# A minibinder against the small subunit of bacterial taurine dehydrogenase

Target sequence: MTKTLTAQDLSDTFDAFNRHDVDGVMTHFADDCVFYTVGGDEAYGAKVEGAEAIAKAFSAVWAGMKDAHWDHHSHFVHGDRAVSEWTFSGTGADGMRIEAQGADLFTLRDGKIIVKQALRKSRPPFKA

Starting binder: GKRMERANRLIGKLMAGQAIERIDAAEQAGLPAPLTPDELASFKAELAKVEDLDEFLPVNERMRAVAER

Here is the predicted structure of the unmutated complex.
Amino acid sequence: MTKTLTAQDLSDTFDAFNRHDVDGVMTHFADDCVFYTVGGDEAYGAKVEGAEAIAKAFSAVWAGMKDAHWDHHSHFVHGDRAVSEWTFSGTGADGMRIEAQGADLFTLRDGKIIVKQALRKSRPPFKA
Amino acid sequence: GKRMERANRLIGKLMAGQAIERIDAAEQAGLPAPLTPDELASFKAELAKVEDLDEFLPVNERMRAVAER
């Protein structure tokens, strides 16, 4: 049976991100997945390897911003690639608001995510 | 293990650096902050010393608590 990840699966994944539900988020991640973060010192940001480390990275985002939220509205799957589009929002510990559009570029294998590359507009923080 | 230790170091330094950059951007823009300039300078110095996620999270929580007072 060929397993295929769907746009609905991606939508459910971002709903889990918004519940801060790490188990729900990781449902569709392969054990050997790689996550490229928005920030970091390399052209690709920073590289987090493996499902356990990635789950910790996602949990750290929620710990860092308790109101982290992805207003997601578009999910596209074509072959072994996918894209999710969203607006990220949250309040930094310094009390400033963050709100910026972004996207995740996915690579898929056997219905699982093996690469998640996050991109986000570099909008400056603002006062809520 | 060694992979998780490296991830903890990477994630902690990344988040600390991002926090410093956001504080700097807000100050450059003249945005009113709920923290005083001395408090912000002190937290940036602590963030600059962060080596992993376990060090980052307590600093971030203290900063949030001061901002929400």
């Amino acid at each position: 049976m060929t397993k295929t990840l769907t746009a609905q699966d991606l939508s459910d994944t971002f709903d889990a991100f918004n519940r801060h539900d790490v188990d729900g988020v990781m449902t569709h991640f392969a054990d050997d997945c790689v996550f490229y973060t928005v920030g970091g010192d390399e052209a690709y940001g920073a590289k987090v390897e493996g499902a356990e480390a990635i789950a910790k990275a996602f949990s750290a985002v929620w710990a860092g911003m308790k109101d982290a939220h992805w207003d997601h509205h578009s999910h596209f799957v074509h072959g072994d690639r996918a894209v999710s589009e969203w607006t990220f929002s949250g309040t930094g510990a310094d009390g400033m608001r963050i709100e910026a559009q972004g996207a995740d570029l996915f690579t898929l294998r056997d219905g699982k995510i093996i690469v998640k590359q996050a991109l986000r507009k570099s909008r400056p923080p603002f006062k809520a | 293990g060694k992979r998780m230790e490296r991830a903890n170091r990477l994630i902690g330094k990344l988040m600390a650096g991002q926090a410093i950059e956001r504080i700097d951007a807000a100050e450059q823009a003249g945005l009113p902050a709920p923290l005083t300039p001395d408090e912000l300078a002190s937290f940036k110095a602590e963030l600059a010393k962060v080596e992993d996620l376990d060090e980052f999270l307590p600093v971030n929580e203290r900063m949030r608590a001061v901002a929400e007072r």

The site ran from the target's T37–G40 loop and A46–V48 segment, along the helix spanning E52–G64, to the G92–I98 hairpin and the P124–K127 tail. The binder's first helix lay across these elements, the following loop met the hairpin and tail, and its third helix approached target G64, K66 and A93.

All structures and binding outcomes here were computed, and none came from an assay. Each mutant was compared with the parent sequence, meaning the best design up to that point.

## The third helix near the hairpin

N60M replaced a binder asparagine that hydrogen-bonded to the backbone of target G64. Predicted binding got worse. The methionine rested against target A93, a contact that probably did not repay the lost hydrogen bond.

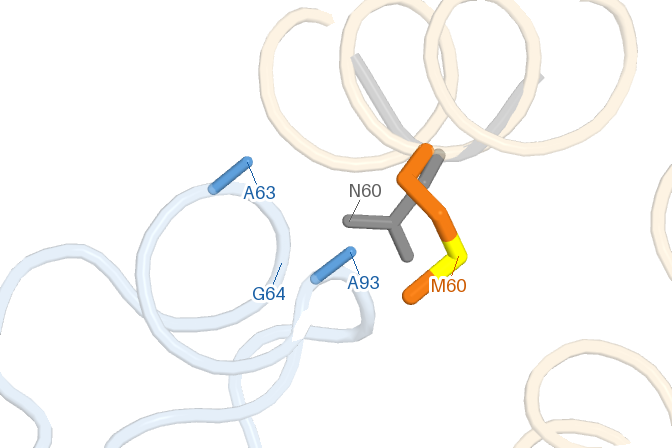
N60M beside target A63, G64 and A93, with the old side chain gray, the new one orange and target residues blue. Only one of the repeated predictions is pictured each time, with dashes for its possible hydrogen bonds; some don't hold up in repeat predictions, and the text doesn't count them.

M4L+N60R+M63V changed the same asparagine along with binder M4, which lay on target E52, A53 and K56, and M63, which touched target A93. The mutant showed greatly reduced predicted binding. It could not be placed reliably on the target, and the three effects could not be separated.

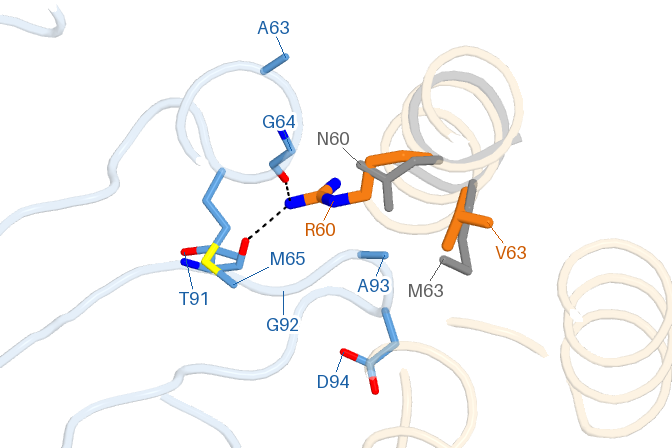
N60R and M63V near target A63–M65 and T91–D94.

## Along the target helix and its flanks

In M15V+R22F+E61Q, the original binder residues touched target A60, touched I98 and formed a salt bridge with K66, respectively. Computed affinity went sharply down. No dependable complex emerged; a shorter side chain at 15 or either lost charge might have contributed.

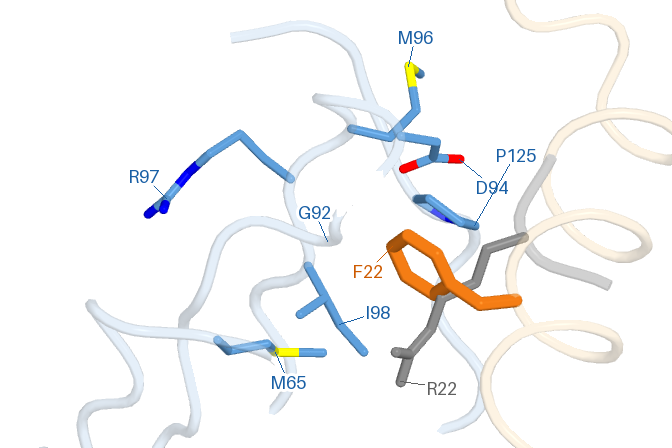
R22F among target M65, D94, M96, I98 and P125.

I23V removed a single carbon from a binder side chain resting on target D94. In the prediction it looked like a far worse binder than the parent sequence. Its placement became uncertain, leaving no contacts to explain so large an effect.

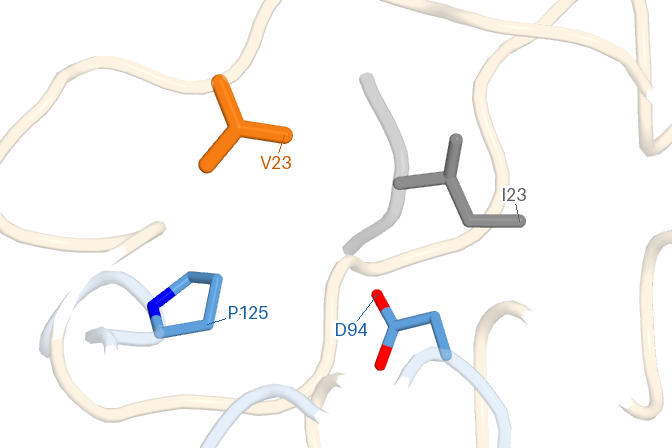
I23V laid onto the parent's pose, beside target D94 and P125.

L10F enlarged a binder leucine that touched target A46, and modelled affinity fell. The ring reached target A46 and K47, while binder L14 gained A46 but lost G39. The extra bulk may have disturbed that neighbour's seating.

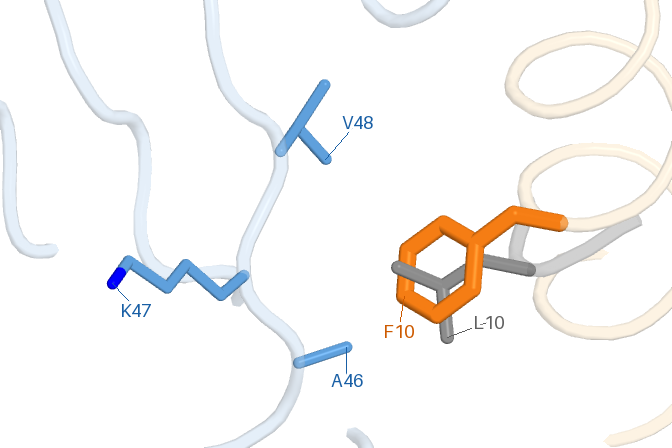
L10F against target A46, K47 and V48.

F56W altered a third-helix phenylalanine that had no consistent target contact. The mutant was predicted to gain a great deal of affinity and became the parent sequence. The tryptophan covered target A60, A63 and G64, while binder N60 moved its backbone hydrogen bond from target G64 to A63. Alanine and glycine leave a helix surface flat and exposed, which likely suited the broad indole ring.

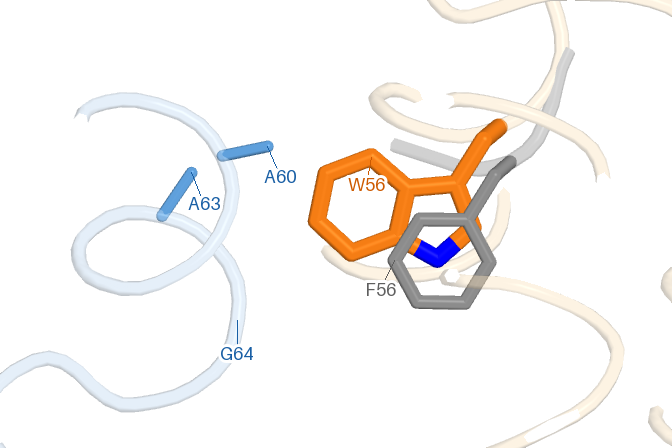
F56W over target A60, A63 and G64.

I23N put a polar amide where the binder's isoleucine met target D94. Predicted binding got much worse, and no reliable arrangement was found. Together with the valine result, this suggested that isoleucine's full hydrophobic shape mattered, perhaps also for the binder's own fold.

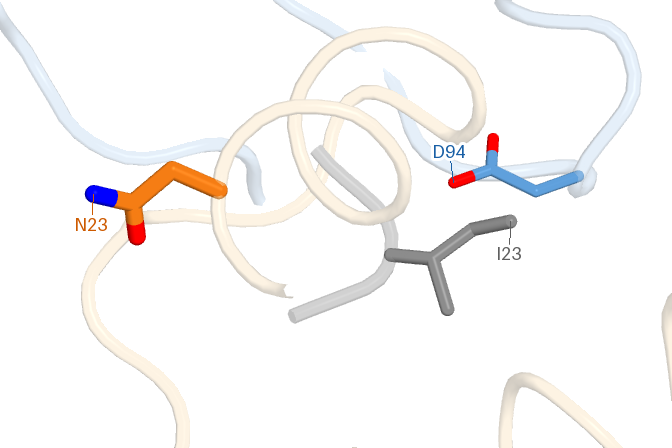
I23N laid onto the parent's pose, next to target D94.

I11Y replaced a binder isoleucine lying on target K56 and A57. This mutant showed much weaker computed binding. The tyrosine reached target T37, V48, A57 and A60, and binder R22 left target M65 for D94 and P125. The added contacts did not explain the loss, though the ring may have been too bulky to let the helix sit well.

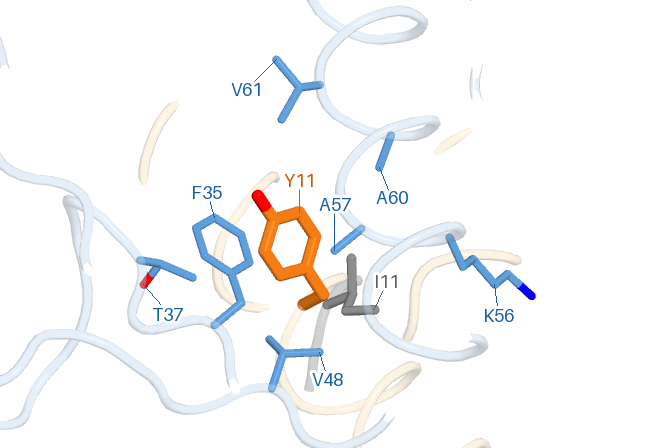
I11Y among target T37, V48, K56, A57 and A60.

N60F removed the binder amide now bonded to the backbone of target A63. Predicted affinity dropped steeply. The ring lay against target G64 and A93 but, like methionine, could not supply that hydrogen bond, which was the likely cost.

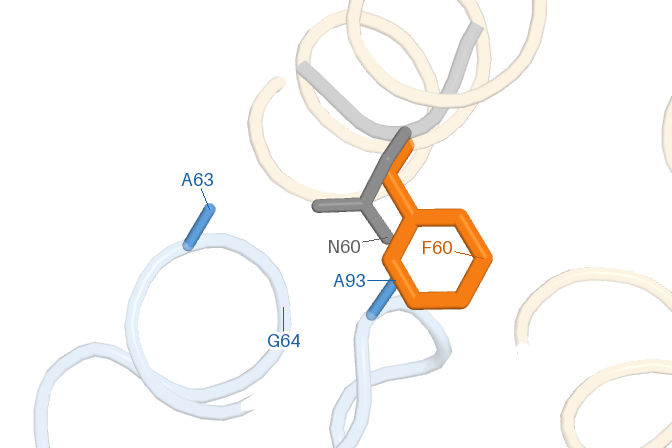
N60F near target A63, G64 and A93.

## The target tail and the central face

A29Y extended a first-helix alanine that made no lasting contact with the target. The mutant looked like a better binder in the prediction and became the parent sequence, keeping W56. The tyrosine reached target P124, plausibly benefiting from the way aromatic rings stack against proline.

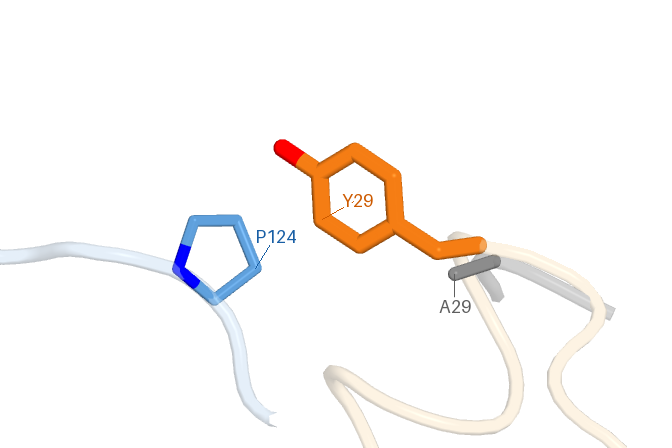
A29Y beside target P124.

L14H+W56D+A67R changed binder L14, on target T37, G39 and A46; W56, on A60, A63 and G64; and A67, which grazed A93–G95. Modelled affinity fell heavily, and the complex was no longer well defined. Replacing the indole with a charge was an obvious suspect, but was not tested alone.

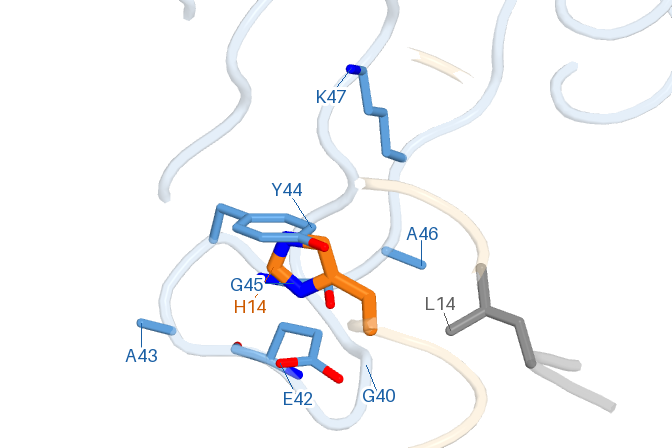
L14H laid onto the parent's pose, near target G40 and E42–K47.

R3K+L10A+I11G swapped binder R3, by then without a stable partner, and shortened L10, on target V48, and I11, on target K56 and A57. The mutant was predicted to lose much of its affinity. Neither shortened residue held a contact, and the lysine only brushed target E49. Lost hydrophobic packing and glycine's tendency to loosen helices were both plausible causes.

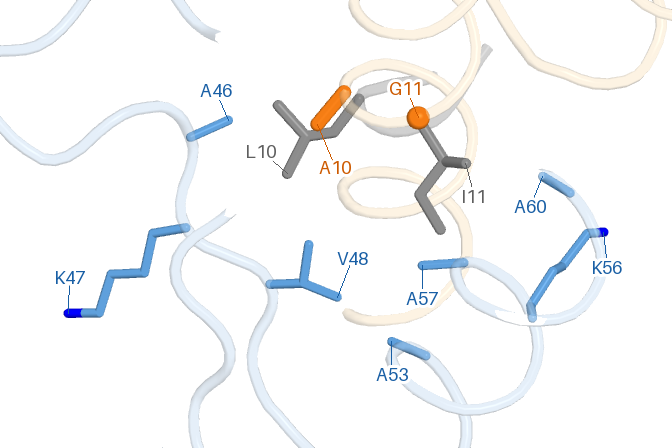
L10A and I11G facing target A46–V48, K56 and A57.

## The binder loop and first helix

P34H replaced a binder loop proline that sat on target D94 and G95. Predicted binding worsened. Histidine kept only the G95 contact, and the loop may also have missed proline's rigidity.

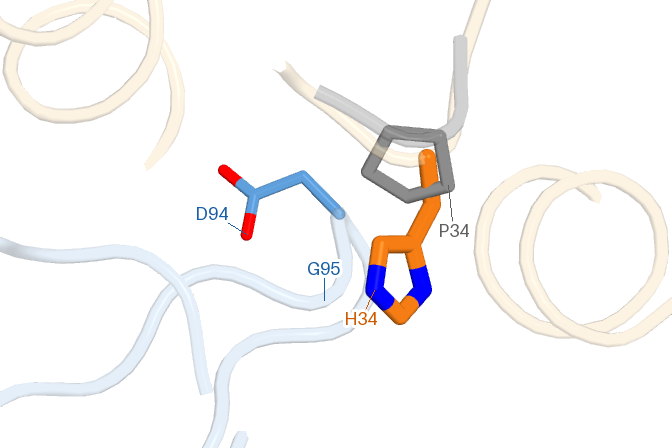
P34H at target D94 and G95.

I11L rearranged the branching of the binder side chain on target K56 and A57. Computed binding was essentially unchanged, so the parent sequence stayed. Leucine kept both contacts, suggesting that aliphatic size mattered more here than exact shape.

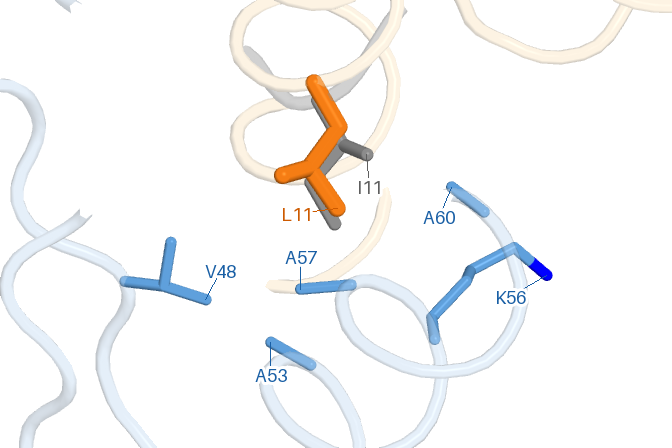
I11L near target V48, K56 and A57.

L10V trimmed the binder leucine on target V48. Predicted affinity was about level, and the mutation was not kept. Valine only skimmed target A46–V48, but binder I11 picked up V48, perhaps compensating.

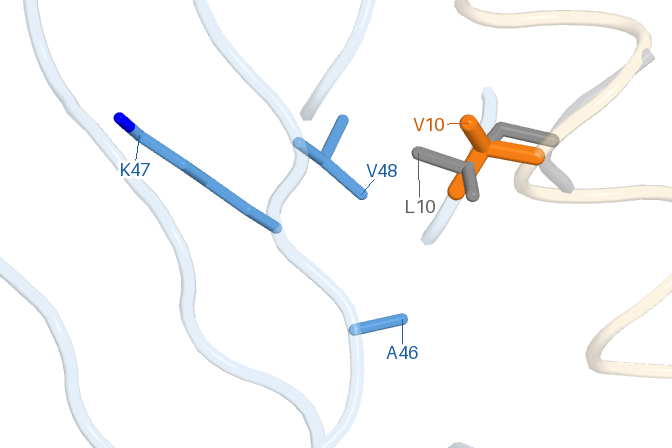
L10V beside target A46, K47 and V48.

N8I+Y29F+R64M changed binder N8, which grazed target K56, and Y29, on target P124. It also replaced R64, which hydrogen-bonded to the backbone of target A63 and lay against A93 and the like-charged K66. The mutant looked far worse than the parent sequence in the prediction. I8 still grazed K56, F29 scarcely reached P124, and M64 touched G64, K66 and A93 without the hydrogen bond. These losses may have outweighed any relief of charge repulsion, though no single mutation could be blamed.

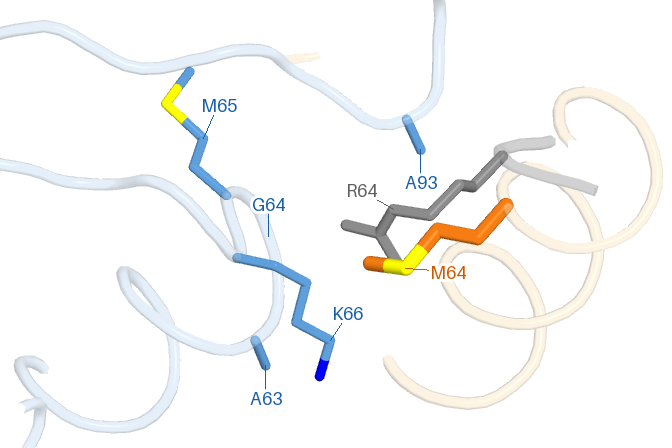
R64M near target A63–K66 and A93.

R3S+L14Y+L31V modified binder R3, which had no regular contact; L14, on target T37, G39 and A46; and L31, on target M96 and F126. Modelled affinity rose, and all three mutations entered the parent sequence. The tyrosine lay along target T37, G39 and G40 and hydrogen-bonded to the G39 backbone. V31 added target K127, binder A33 gained target M96, and S3 stayed free. A hydroxyl meeting exposed glycine backbone was an attractive explanation, but its contribution was not isolated.

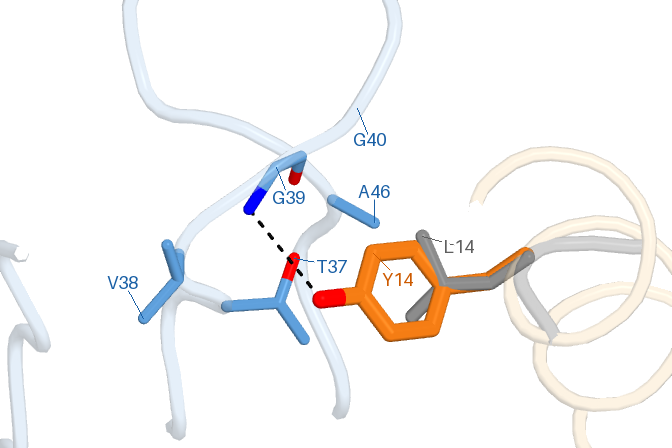
L14Y against target T37–G40 and A46.

A33M lengthened the binder alanine now touching target M96. The mutant was predicted to keep roughly the same affinity and was not carried forward. Methionine added target D94 while binder R64 lost a hydrogen bond to the target G64 backbone, so gain and loss may have cancelled.

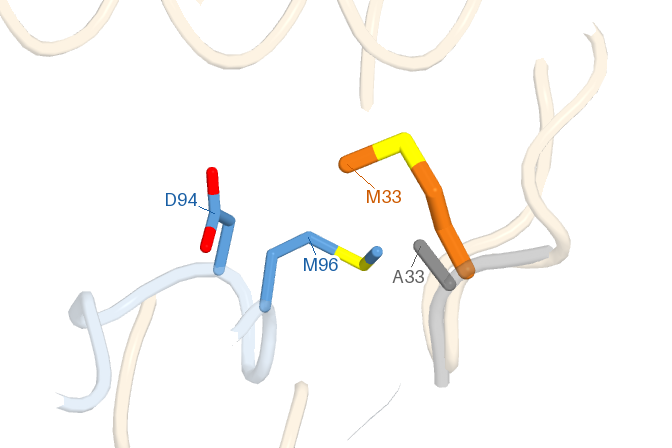
A33M beside target D94 and M96.

## The interface as a whole

The best design was R3S+L14Y+A29Y+L31V+F56W, predicted to bind far better than the start, with a confidently modelled interface.

Its sequence: GKSMERANRLIGKYMAGQAIERIDAAEQYGVPAPLTPDELASFKAELAKVEDLDEWLPVNERMRAVAER

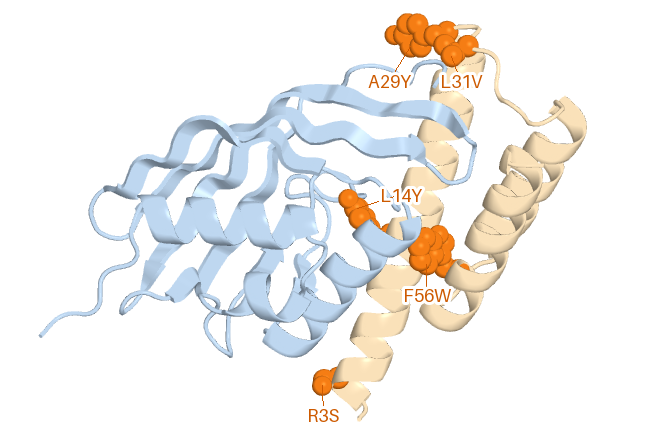
The final complex, with the target pale blue, the binder pale orange and side chains that differ from the start as orange spheres.

The predictions favored aromatic rings on the target's small residues and exposed proline. The clearest cases were binder W56 over target A60, A63 and G64, and binder Y29 on target P124. Binder Y14 on the target's glycine loop was favored in combination with S3 and V31.

Around these, the predictions favored a medium aliphatic side chain at binder positions 10 and 11, with I23 and P34 against the target hairpin. They also favored hydrogen-bond donors facing the backbone at the end of the target helix: binder N60 and, less certainly, R64. They argued against aromatic rings at 10 or 11, a hydrophobic replacement at 60, and a smaller or polar residue at 23. Extra contacts alone did not ensure better predicted binding.